Scientist: The target is a DUF3301 domain-containing protein from Pseudoteredinibacter: MLYTLSQWWPLLFVAVLAWYWLTAVKVKELAFQAAARRCNMEGVQLLDDSIALKVIKFQRGANGNMGFRREFAFEFTSTGNHRYQGWVIMQGSRNLSVELPPHRLQ

The starting antibody Fv, numbered sequentially along each chain, is: VH: EVQLVESGGGLVKPGGSLKLSCTASGFDYDDLAMSWVRQTPEKRLEWVAFIMHDGNDKYYPDTVKGRFTISRDNAENTLYLQMSSLKSEDTAIYYCARNEYNTFAYWGLGTTLTVSS VL: DIQMTQSPSSLSASLGGRVTITCKASQDIGENLAWYQHKPGKGPRLLIHYADELLPGIPSRFSGSGSGRDYSFSISNLEPEDVATYYCLQTYSFFSFGAGTKLELK

Predicted starting complex, target first:
């Protein structure tokens, strides 16, 4: 029985890592969708490969549950001449804000 | 309930300095960009400063660039505007505003700055 | 750099009537336009963003329209609480307000 338990610990560790990876991938997709919606509303073009996680914190959300706060940077353009950086803030899978700089076109 | 309360306005002579404060409550302050907007005696609205959620990126119109500095303390839910080299045309009611949708979604009641000799 | 020309500067109308205020931008702003109501002793109130989208809680008698450089704001079925000064705001590049329109009831 102890031999069986020692065999299960590596599988548990892999399962936890897989769960984290899958949830992180899902949250990044939700952040991309939020950035894309905001860019569409503003009439600017989101650069598809630009979204990147920059800040991650483990904290209590507004609903009282612990979860990850993730801050994603993304880039956008309006004319293709200049790239601007915006932010998407996520708490778990909930979008807290999308933030664009006021200086978008030169 | 979202509340923004400005303070620190007063009477200052030309060339003087003043620091305005704005205390925020009723929302998660560190999730959002913040701005200062002023209303001149002629009832015109003018944007004065913008700061990103983390305080790292700041933007100003040319009329105040180099004289005004926006800053924020996310631990104290407080926004600041440090003004220097004040001119008579800086006389206005200064509003603290919360940015959403790249606009000024919520505003305070304002604090009055008068610059005169 | 973007200038907003708002007209008229003042306007009187009867209770229950309809008014229209216009703003013209010095260049195409891609519907990045907001409308504000400002009453003395209070901060301005955001009514409309993206030219025609009402904020939650704003009565449907307020409306906006326009594209490119030319934008309109209308209030139908005027009520006493609509007495205020109204401003347009472009958010395309930095922030520029119109000069304002003071609305009074006859």
């Amino acid at each position: 029985m102890l031999y069986t338990l020692s065999q299960w610990w590596p599988l548990l560790f892999v399962a936890v890592l897989a769960w984290y990876w899958l949830t992180a991938v899902k949250v990044k997709e939700l952040a991309f969708q939020a950035a894309a919606r905001r860019c569409n509303m503003e009439g600017v073009q989101l650069l598809d490969d630009s979204i990147a996680l920059k800040v991650i914190k483990f904290q209590r959300g507004a609903n009282g549950n612990m979860g990850f706060r993730r801050e994603f940077a993304f880039e956008f353009t309006s004319t293709g001449n200049h790239r601007y950086q915006g932010w998407v803030i996520m708490q778990g899978s909930r979008n807290l804000s999308v933030e664009l700089p006021p200086h978008r076109l030169q | 309930e979202v509340q923004l309360v400005e303070s620190g306005g007063g009477l200052v002579k030309p060339g003087g300095s003043l620091k305005l404060s704005c205390t925020a409550s009723g929302f998660d302050y560190d999730d959002l960009a913040m701005s200062w907007v002023r209303q001149t005696p002629e009832k015109r609205l003018e944007w004065v400063a913008f700061i990103m959620h983390d305080g790292n990126d700041k933007y100003y119109p040319d009329t105040v660039k180099g004289r005004f500095t926006i800053s924020r303390d996310n631990a104290e839910n407080t926004l600041y505007l440090q003004m220097s080299s004040l001119k008579s045309e800086d006389t206005a009611i200064y509003y603290c505003a919360r940015n959403e949708y790249n606009t000024f979604a919520y505003w305070g009641l304002g604090t009055t700055l008068t610059v005169s000799s | 750099d973007i200038q907003m020309t708002q007209s008229p500067s003042s306007l009187s109308a009867s209770l229950g009537g309809r008014v229209t205020i216009t703003c013209k931008a010095s260049q195409d702003i891609g519907e990045n336009l907001a409308w504000y109501q400002h009453k003395p002793g209070k901060g301005p109130r955001l009514l409309i963003h993206y030219a025609d989208e009402l904020l939650p809680g704003i009565p449907s008698r307020f409306s906006g329209s326009g594209s490119g450089r030319d934008y309109s704001f209308s209030i139908s079925n005027l009520e006493p609480e609509d007495v205020a000064t109204y401003y347009c705001l472009q958010t395309y590049s930095f922030f520029s307000f119109g000069a304002g329109t003071k609305l009074e009831l006859k």

All structures and effects on binding here are a model's predictions, presumably reasonable but not measured.

In the first round, what is the expected effect of the heavy-chain mutations H:Y59→R/H:N102→D?

Colleague: They are expected to diminish binding greatly, so the starting design remains our baseline. H:Y59 rests against target P101 and P102, while H:N102 grazes R38, E42 and L100 to P102 (unprefixed residues are always the target's). The mutant cannot be placed reliably, leaving no new contacts to explain the loss.

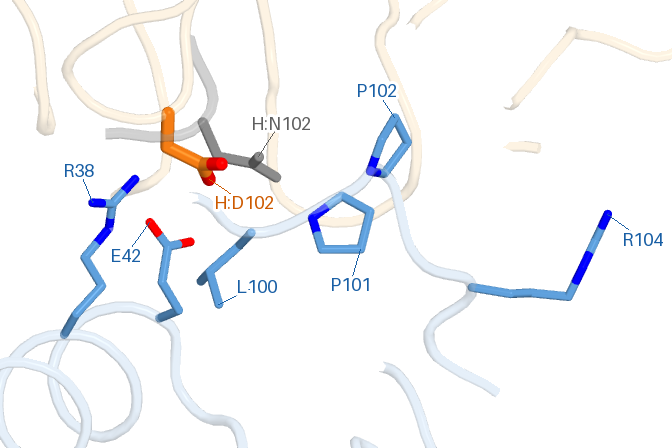
H:N102→D is shown with the old side chain gray, the new one orange, and target residues including R38, E42 and P102 blue. Each close-up shows one of several predicted models, with close polar atoms joined by dashes; the description keeps to bonds found in a majority of the models.

Scientist: What would you expect H:D31→I/L:F94→L, one mutation in each chain, to do to binding strength?

Colleague: Probably strengthen it, and this becomes the baseline. H:I31 gives up a salt bridge to R69 but adds nonpolar contact with I89, still touching L96 and making a backbone hydrogen bond to S97. L:L94 keeps P102, reaches R104 and bonds backbone to backbone with target H103. Salt bridges also appear from H:D30 to R69 and H:D62 to R104. Either mutation could be responsible.

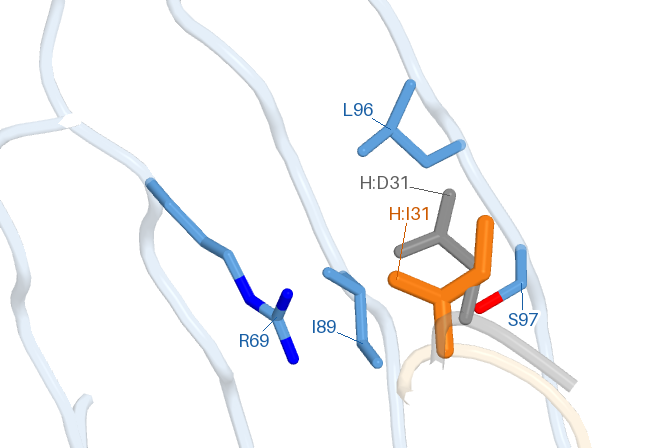
H:D31→I is shown with target R69, I89, L96 and S97.

Scientist: Rate H:Y59→V/H:Y101→Q as positive, negative or null for affinity.

Colleague: Null, most likely, so the baseline stays. The smaller H:V59 loses P101 but holds P102, and H:Q101 only skims R38 and E42, as the tyrosine does. Neither ring seems essential.

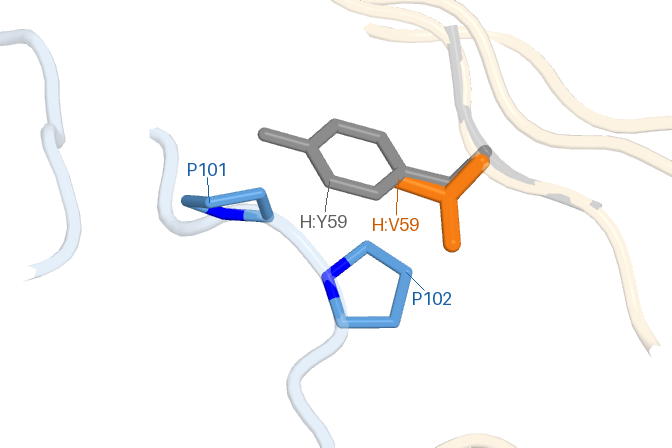
H:Y59→V is shown beside target P101 and P102.

Scientist: Does H:I31→D/H:D57→N cost us any binding?

Colleague: Yes, binding is predicted to fall, and neither is kept. H:D31 regains the R69 salt bridge but loses I89, while H:D30 loses its own bridge to R69. H:57 hardly meets W87 in either form. Giving up nonpolar contact merely to relocate a salt bridge may be a poor trade, though this pair cannot establish that.

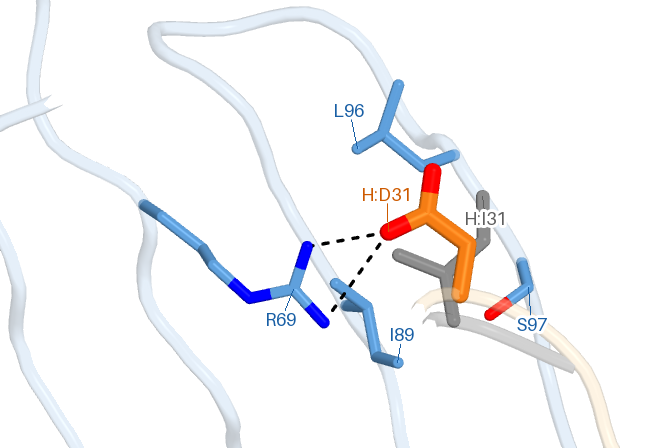
H:I31→D is shown among target R69, I89, L96 and S97.

Scientist: What is the expected effect of H:L32→S/L:N32→F?

Colleague: It is expected to diminish binding, so the baseline stands. L:F32 lies against M41 and E42, but its ring cannot replace the asparagine's hydrogen bond to the E42 backbone. H:32 is peripheral before and after, yet its neighbours H:D30 and H:I31 lose backbone bonds to R69 and S97. The damage could come from either chain.

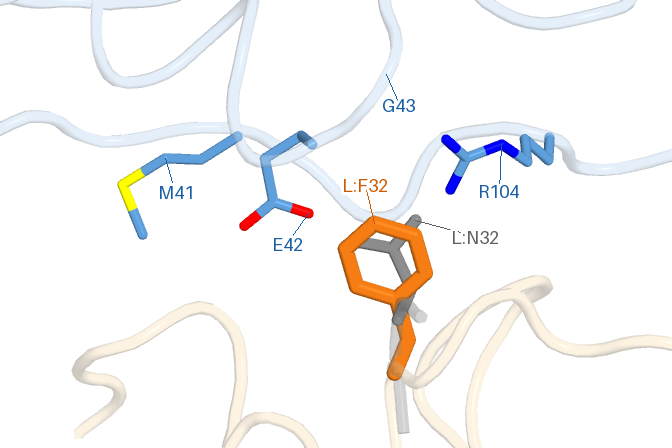
L:N32→F is shown near target M41 and E42.

Scientist: What would H:N102→S/L:F95→Y do to binding strength, if anything?

Colleague: Probably strengthen it, and both join the baseline. Where H:N102 simply leans on E42, serine hydrogen-bonds to both R38 and E42. A small hydroxyl that can accept and donate plausibly suits these oppositely charged residues. L:95 contacts P102 with either ring, and H:M52 gains contact with W87.

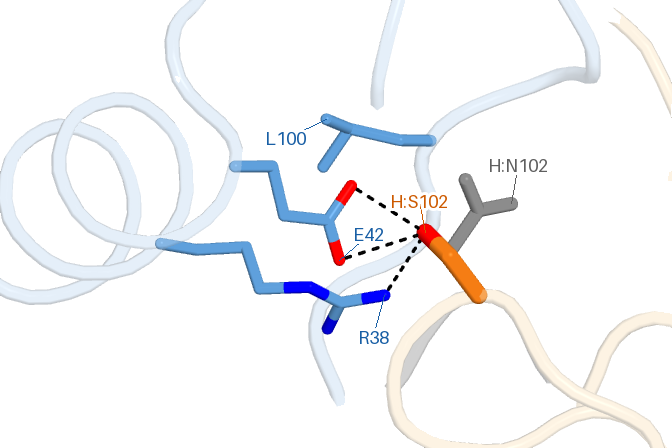
H:N102→S is shown with target R38, E42 and L100.

Scientist: Is H:Y59→R/L:L94→F positive, negative or null for affinity?

Colleague: Most likely null, and neither is carried forward. H:R59 trades contact with P101 for a hydrogen bond to the P102 backbone. L:F94 keeps the leucine's contacts and adds packing against target H103. Since arginine is tolerated here, H:N102→D becomes the likelier culprit in the first round.

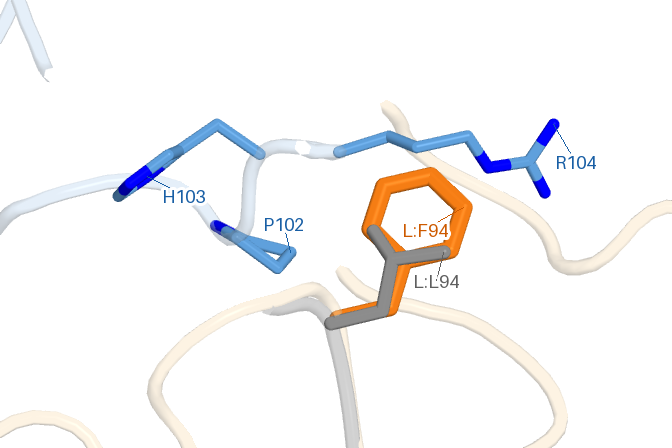
L:L94→F is shown beside target P102, H103 and R104.

Scientist: Does L:Y92→F/L:Y95→H cost us anything?

Colleague: No, predicted binding holds, and the baseline is unchanged. L:F92 still lies against target L105 and adds a backbone hydrogen bond to target H103, without evident benefit. L:H95 meets P102 as the tyrosine does, consistent with proline's general liking for aromatic rings.

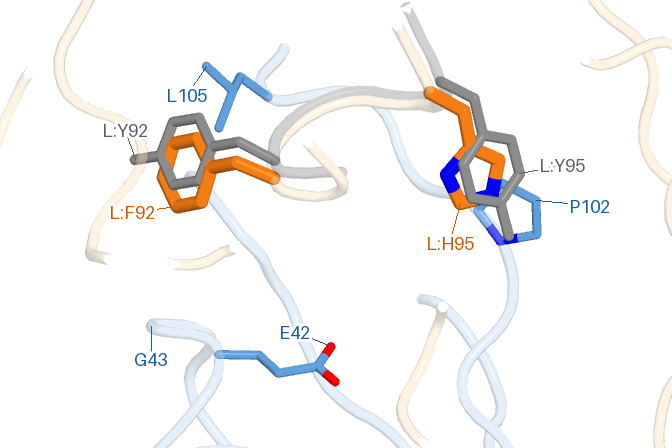
L:Y92→F/L:Y95→H is shown with target E42, G43, P102 and L105.

Scientist: What effect should we expect from H:D54→N/L:Y95→F?

Colleague: Essentially no effect is expected, so we keep the baseline. H:54 only brushes W87, charged or not. L:F95 retains the contact with P102, suggesting that the tyrosine's hydroxyl adds little.

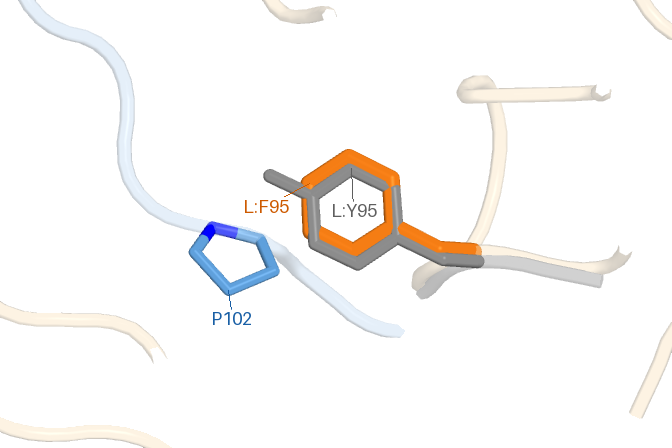
L:Y95→F is shown next to target P102.

Scientist: What would you expect H:D30→Q/H:S102→Y to do to binding?

Colleague: Probably weaken it severely, and both are dropped. H:Q30 loses the salt bridge and backbone hydrogen bond to R69. H:Y102 presses against R38 in place of serine's bonds to R38 and E42, and L:Y50 loses its hold on E42. The bulky ring may crowd this patch, but the lost charge at H:30 could matter too.

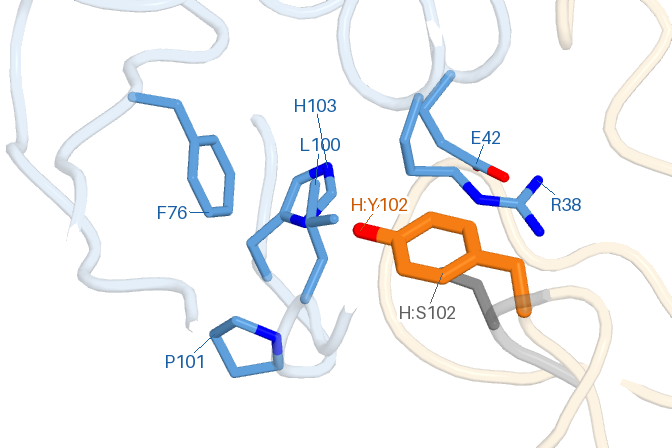
H:S102→Y is shown among target residues including R38, E42 and L100.

Scientist: How do you rate H:Y101→N/L:Y95→F for affinity?

Colleague: Null, most likely, leaving the baseline as it is. H:101 stays at the fringe of R38 and E42, and L:F95 still meets P102. With phenylalanine tolerated again, the earlier gain probably owes more to H:S102, although that mutation never appears alone.

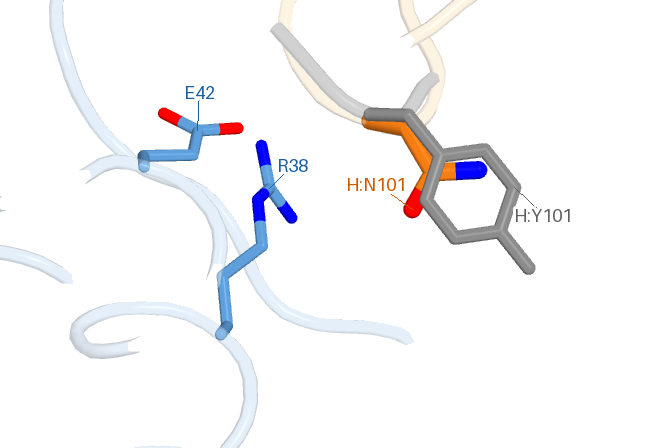
H:Y101→N is shown near target R38 and E42.

Scientist: Does H:A33→M/H:S102→K cost us binding?

Colleague: Yes, a large loss is predicted, so the pair is discarded. H:M33 keeps alanine's backbone bond and packing with E99. H:K102 forms a salt bridge to E42 and touches L100, but gives up the bond to R38. A long, positive side chain may sit badly near that arginine, though methionine's added bulk could also contribute.

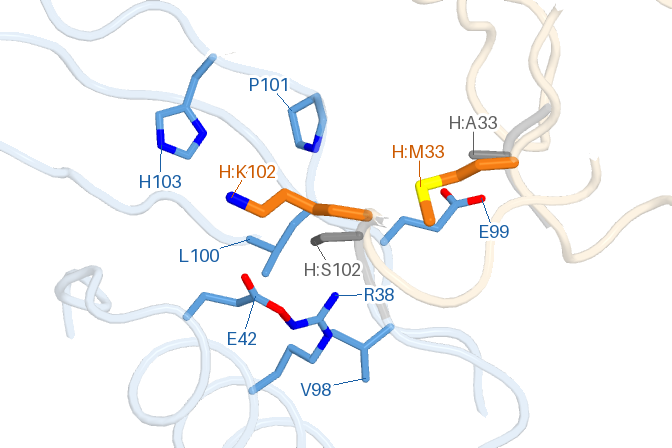
H:A33→M/H:S102→K is shown with target residues including R38, E42, E99 and L100.

Scientist: What is the expected effect of L:E31→T/L:Y92→G?

Colleague: It is expected to enhance binding, and this becomes the baseline. L:E31 has no stable contact, and threonine just grazes M41. L:G92 gives up the ring's packing against target L105, while L:L94 gains contact with target H103. That contact also appears in rounds without improvement, so the contacts do not explain this gain.

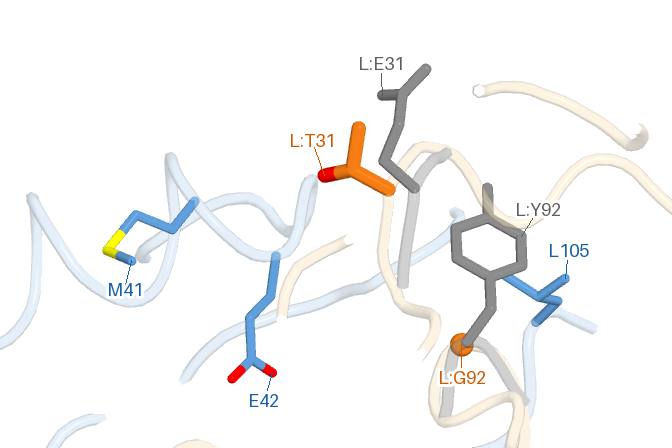
L:E31→T/L:Y92→G is shown with target M41, E42 and L105.

Scientist: What would L:Y50→W/L:Y95→F do to binding strength?

Colleague: Probably nothing, so the baseline stays. L:W50 loses tyrosine's hydrogen bonds to R38 and E42 but spreads across R38, M41 and E42, and the broader packing may compensate. L:F95 again preserves contact with P102.

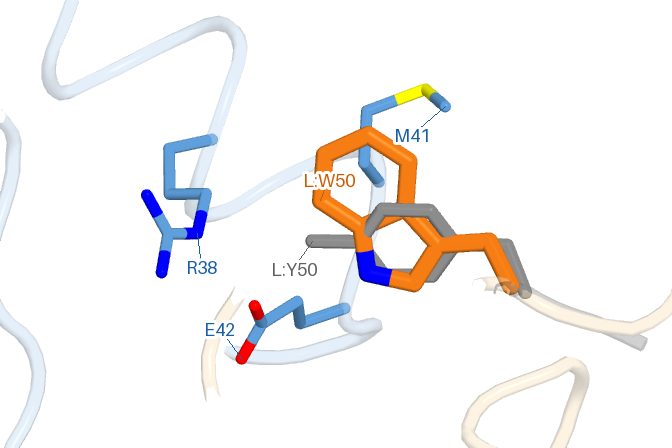
L:Y50→W is shown beside target R38, M41 and E42.

Scientist: Rate H:I31→D/H:L32→A as positive, negative or null.

Colleague: Null, most likely, and neither is kept. H:D31 again loses I89 and takes over the R69 salt bridge from H:D30, while H:A32 remains marginal, near E99. The same exchange accompanies a loss when paired with H:D57→N, so any advantage of isoleucine seems to depend on context.

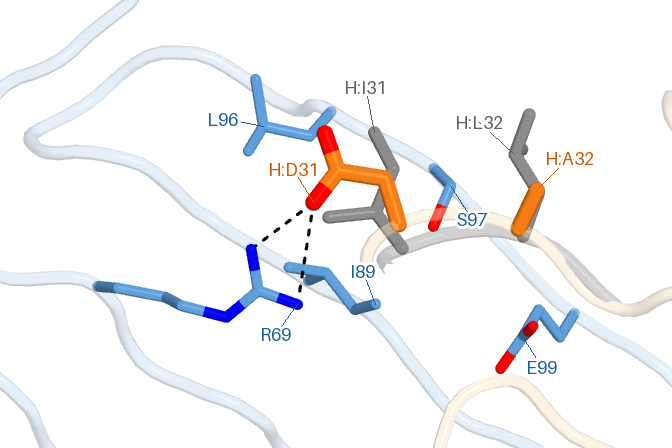
H:I31→D/H:L32→A is shown with target R69, I89, L96, S97 and E99.

Scientist: Which design is best overall?

Colleague: The one carrying H:D31→I/H:N102→S/L:E31→T/L:Y92→G/L:F94→L/L:F95→Y, which is predicted to bind far better than the start: VH: EVQLVESGGGLVKPGGSLKLSCTASGFDYDILAMSWVRQTPEKRLEWVAFIMHDGNDKYYPDTVKGRFTISRDNAENTLYLQMSSLKSEDTAIYYCARNEYSTFAYWGLGTTLTVSS VL: DIQMTQSPSSLSASLGGRVTITCKASQDIGTNLAWYQHKPGKGPRLLIHYADELLPGIPSRFSGSGSGRDYSFSISNLEPEDVATYYCLQTGSLYSFGAGTKLELK

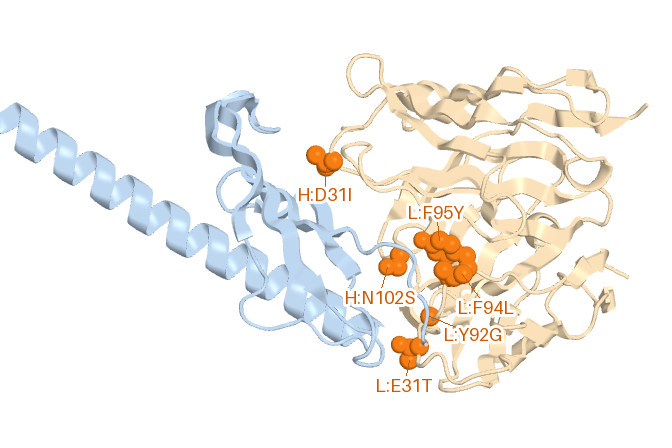
The final complex is shown with the target pale blue, the binder pale orange and the side chains that differ from the start as orange spheres.

Scientist: What does this target want from a binder?

Colleague: At the helix bearing R38 and E42, the predictions favor a small, neutral hydrogen-bonding residue at H:102, with serine the best seen. Alongside it sit tyrosine or tryptophan at L:50 and asparagine at L:32, which bonds to the target backbone.

Along the strands, they favor an acidic partner for R69, supplied by H:D30, with H:I31 against I89 and L96, although aspartate can sometimes serve there. H:A33, H:M52 and H:H53 hold E99 and its surroundings, but the last two are never varied.

In the loop, target P102 is surrounded by the rings of H:W47, H:F50, H:Y59 and L:95, where tyrosine, phenylalanine and histidine all appear acceptable. Leucine or phenylalanine fits L:94, while H:D62 and L:D1 pair with R104. H:54, H:59 and H:101 seem tolerant, and L:92 needs no ring.

The predictions argue most strongly against charge or bulk at H:102, and also against sacrificing the polar contacts of H:D30 or L:N32. Because every round pairs two mutations, each of these preferences remains an inference.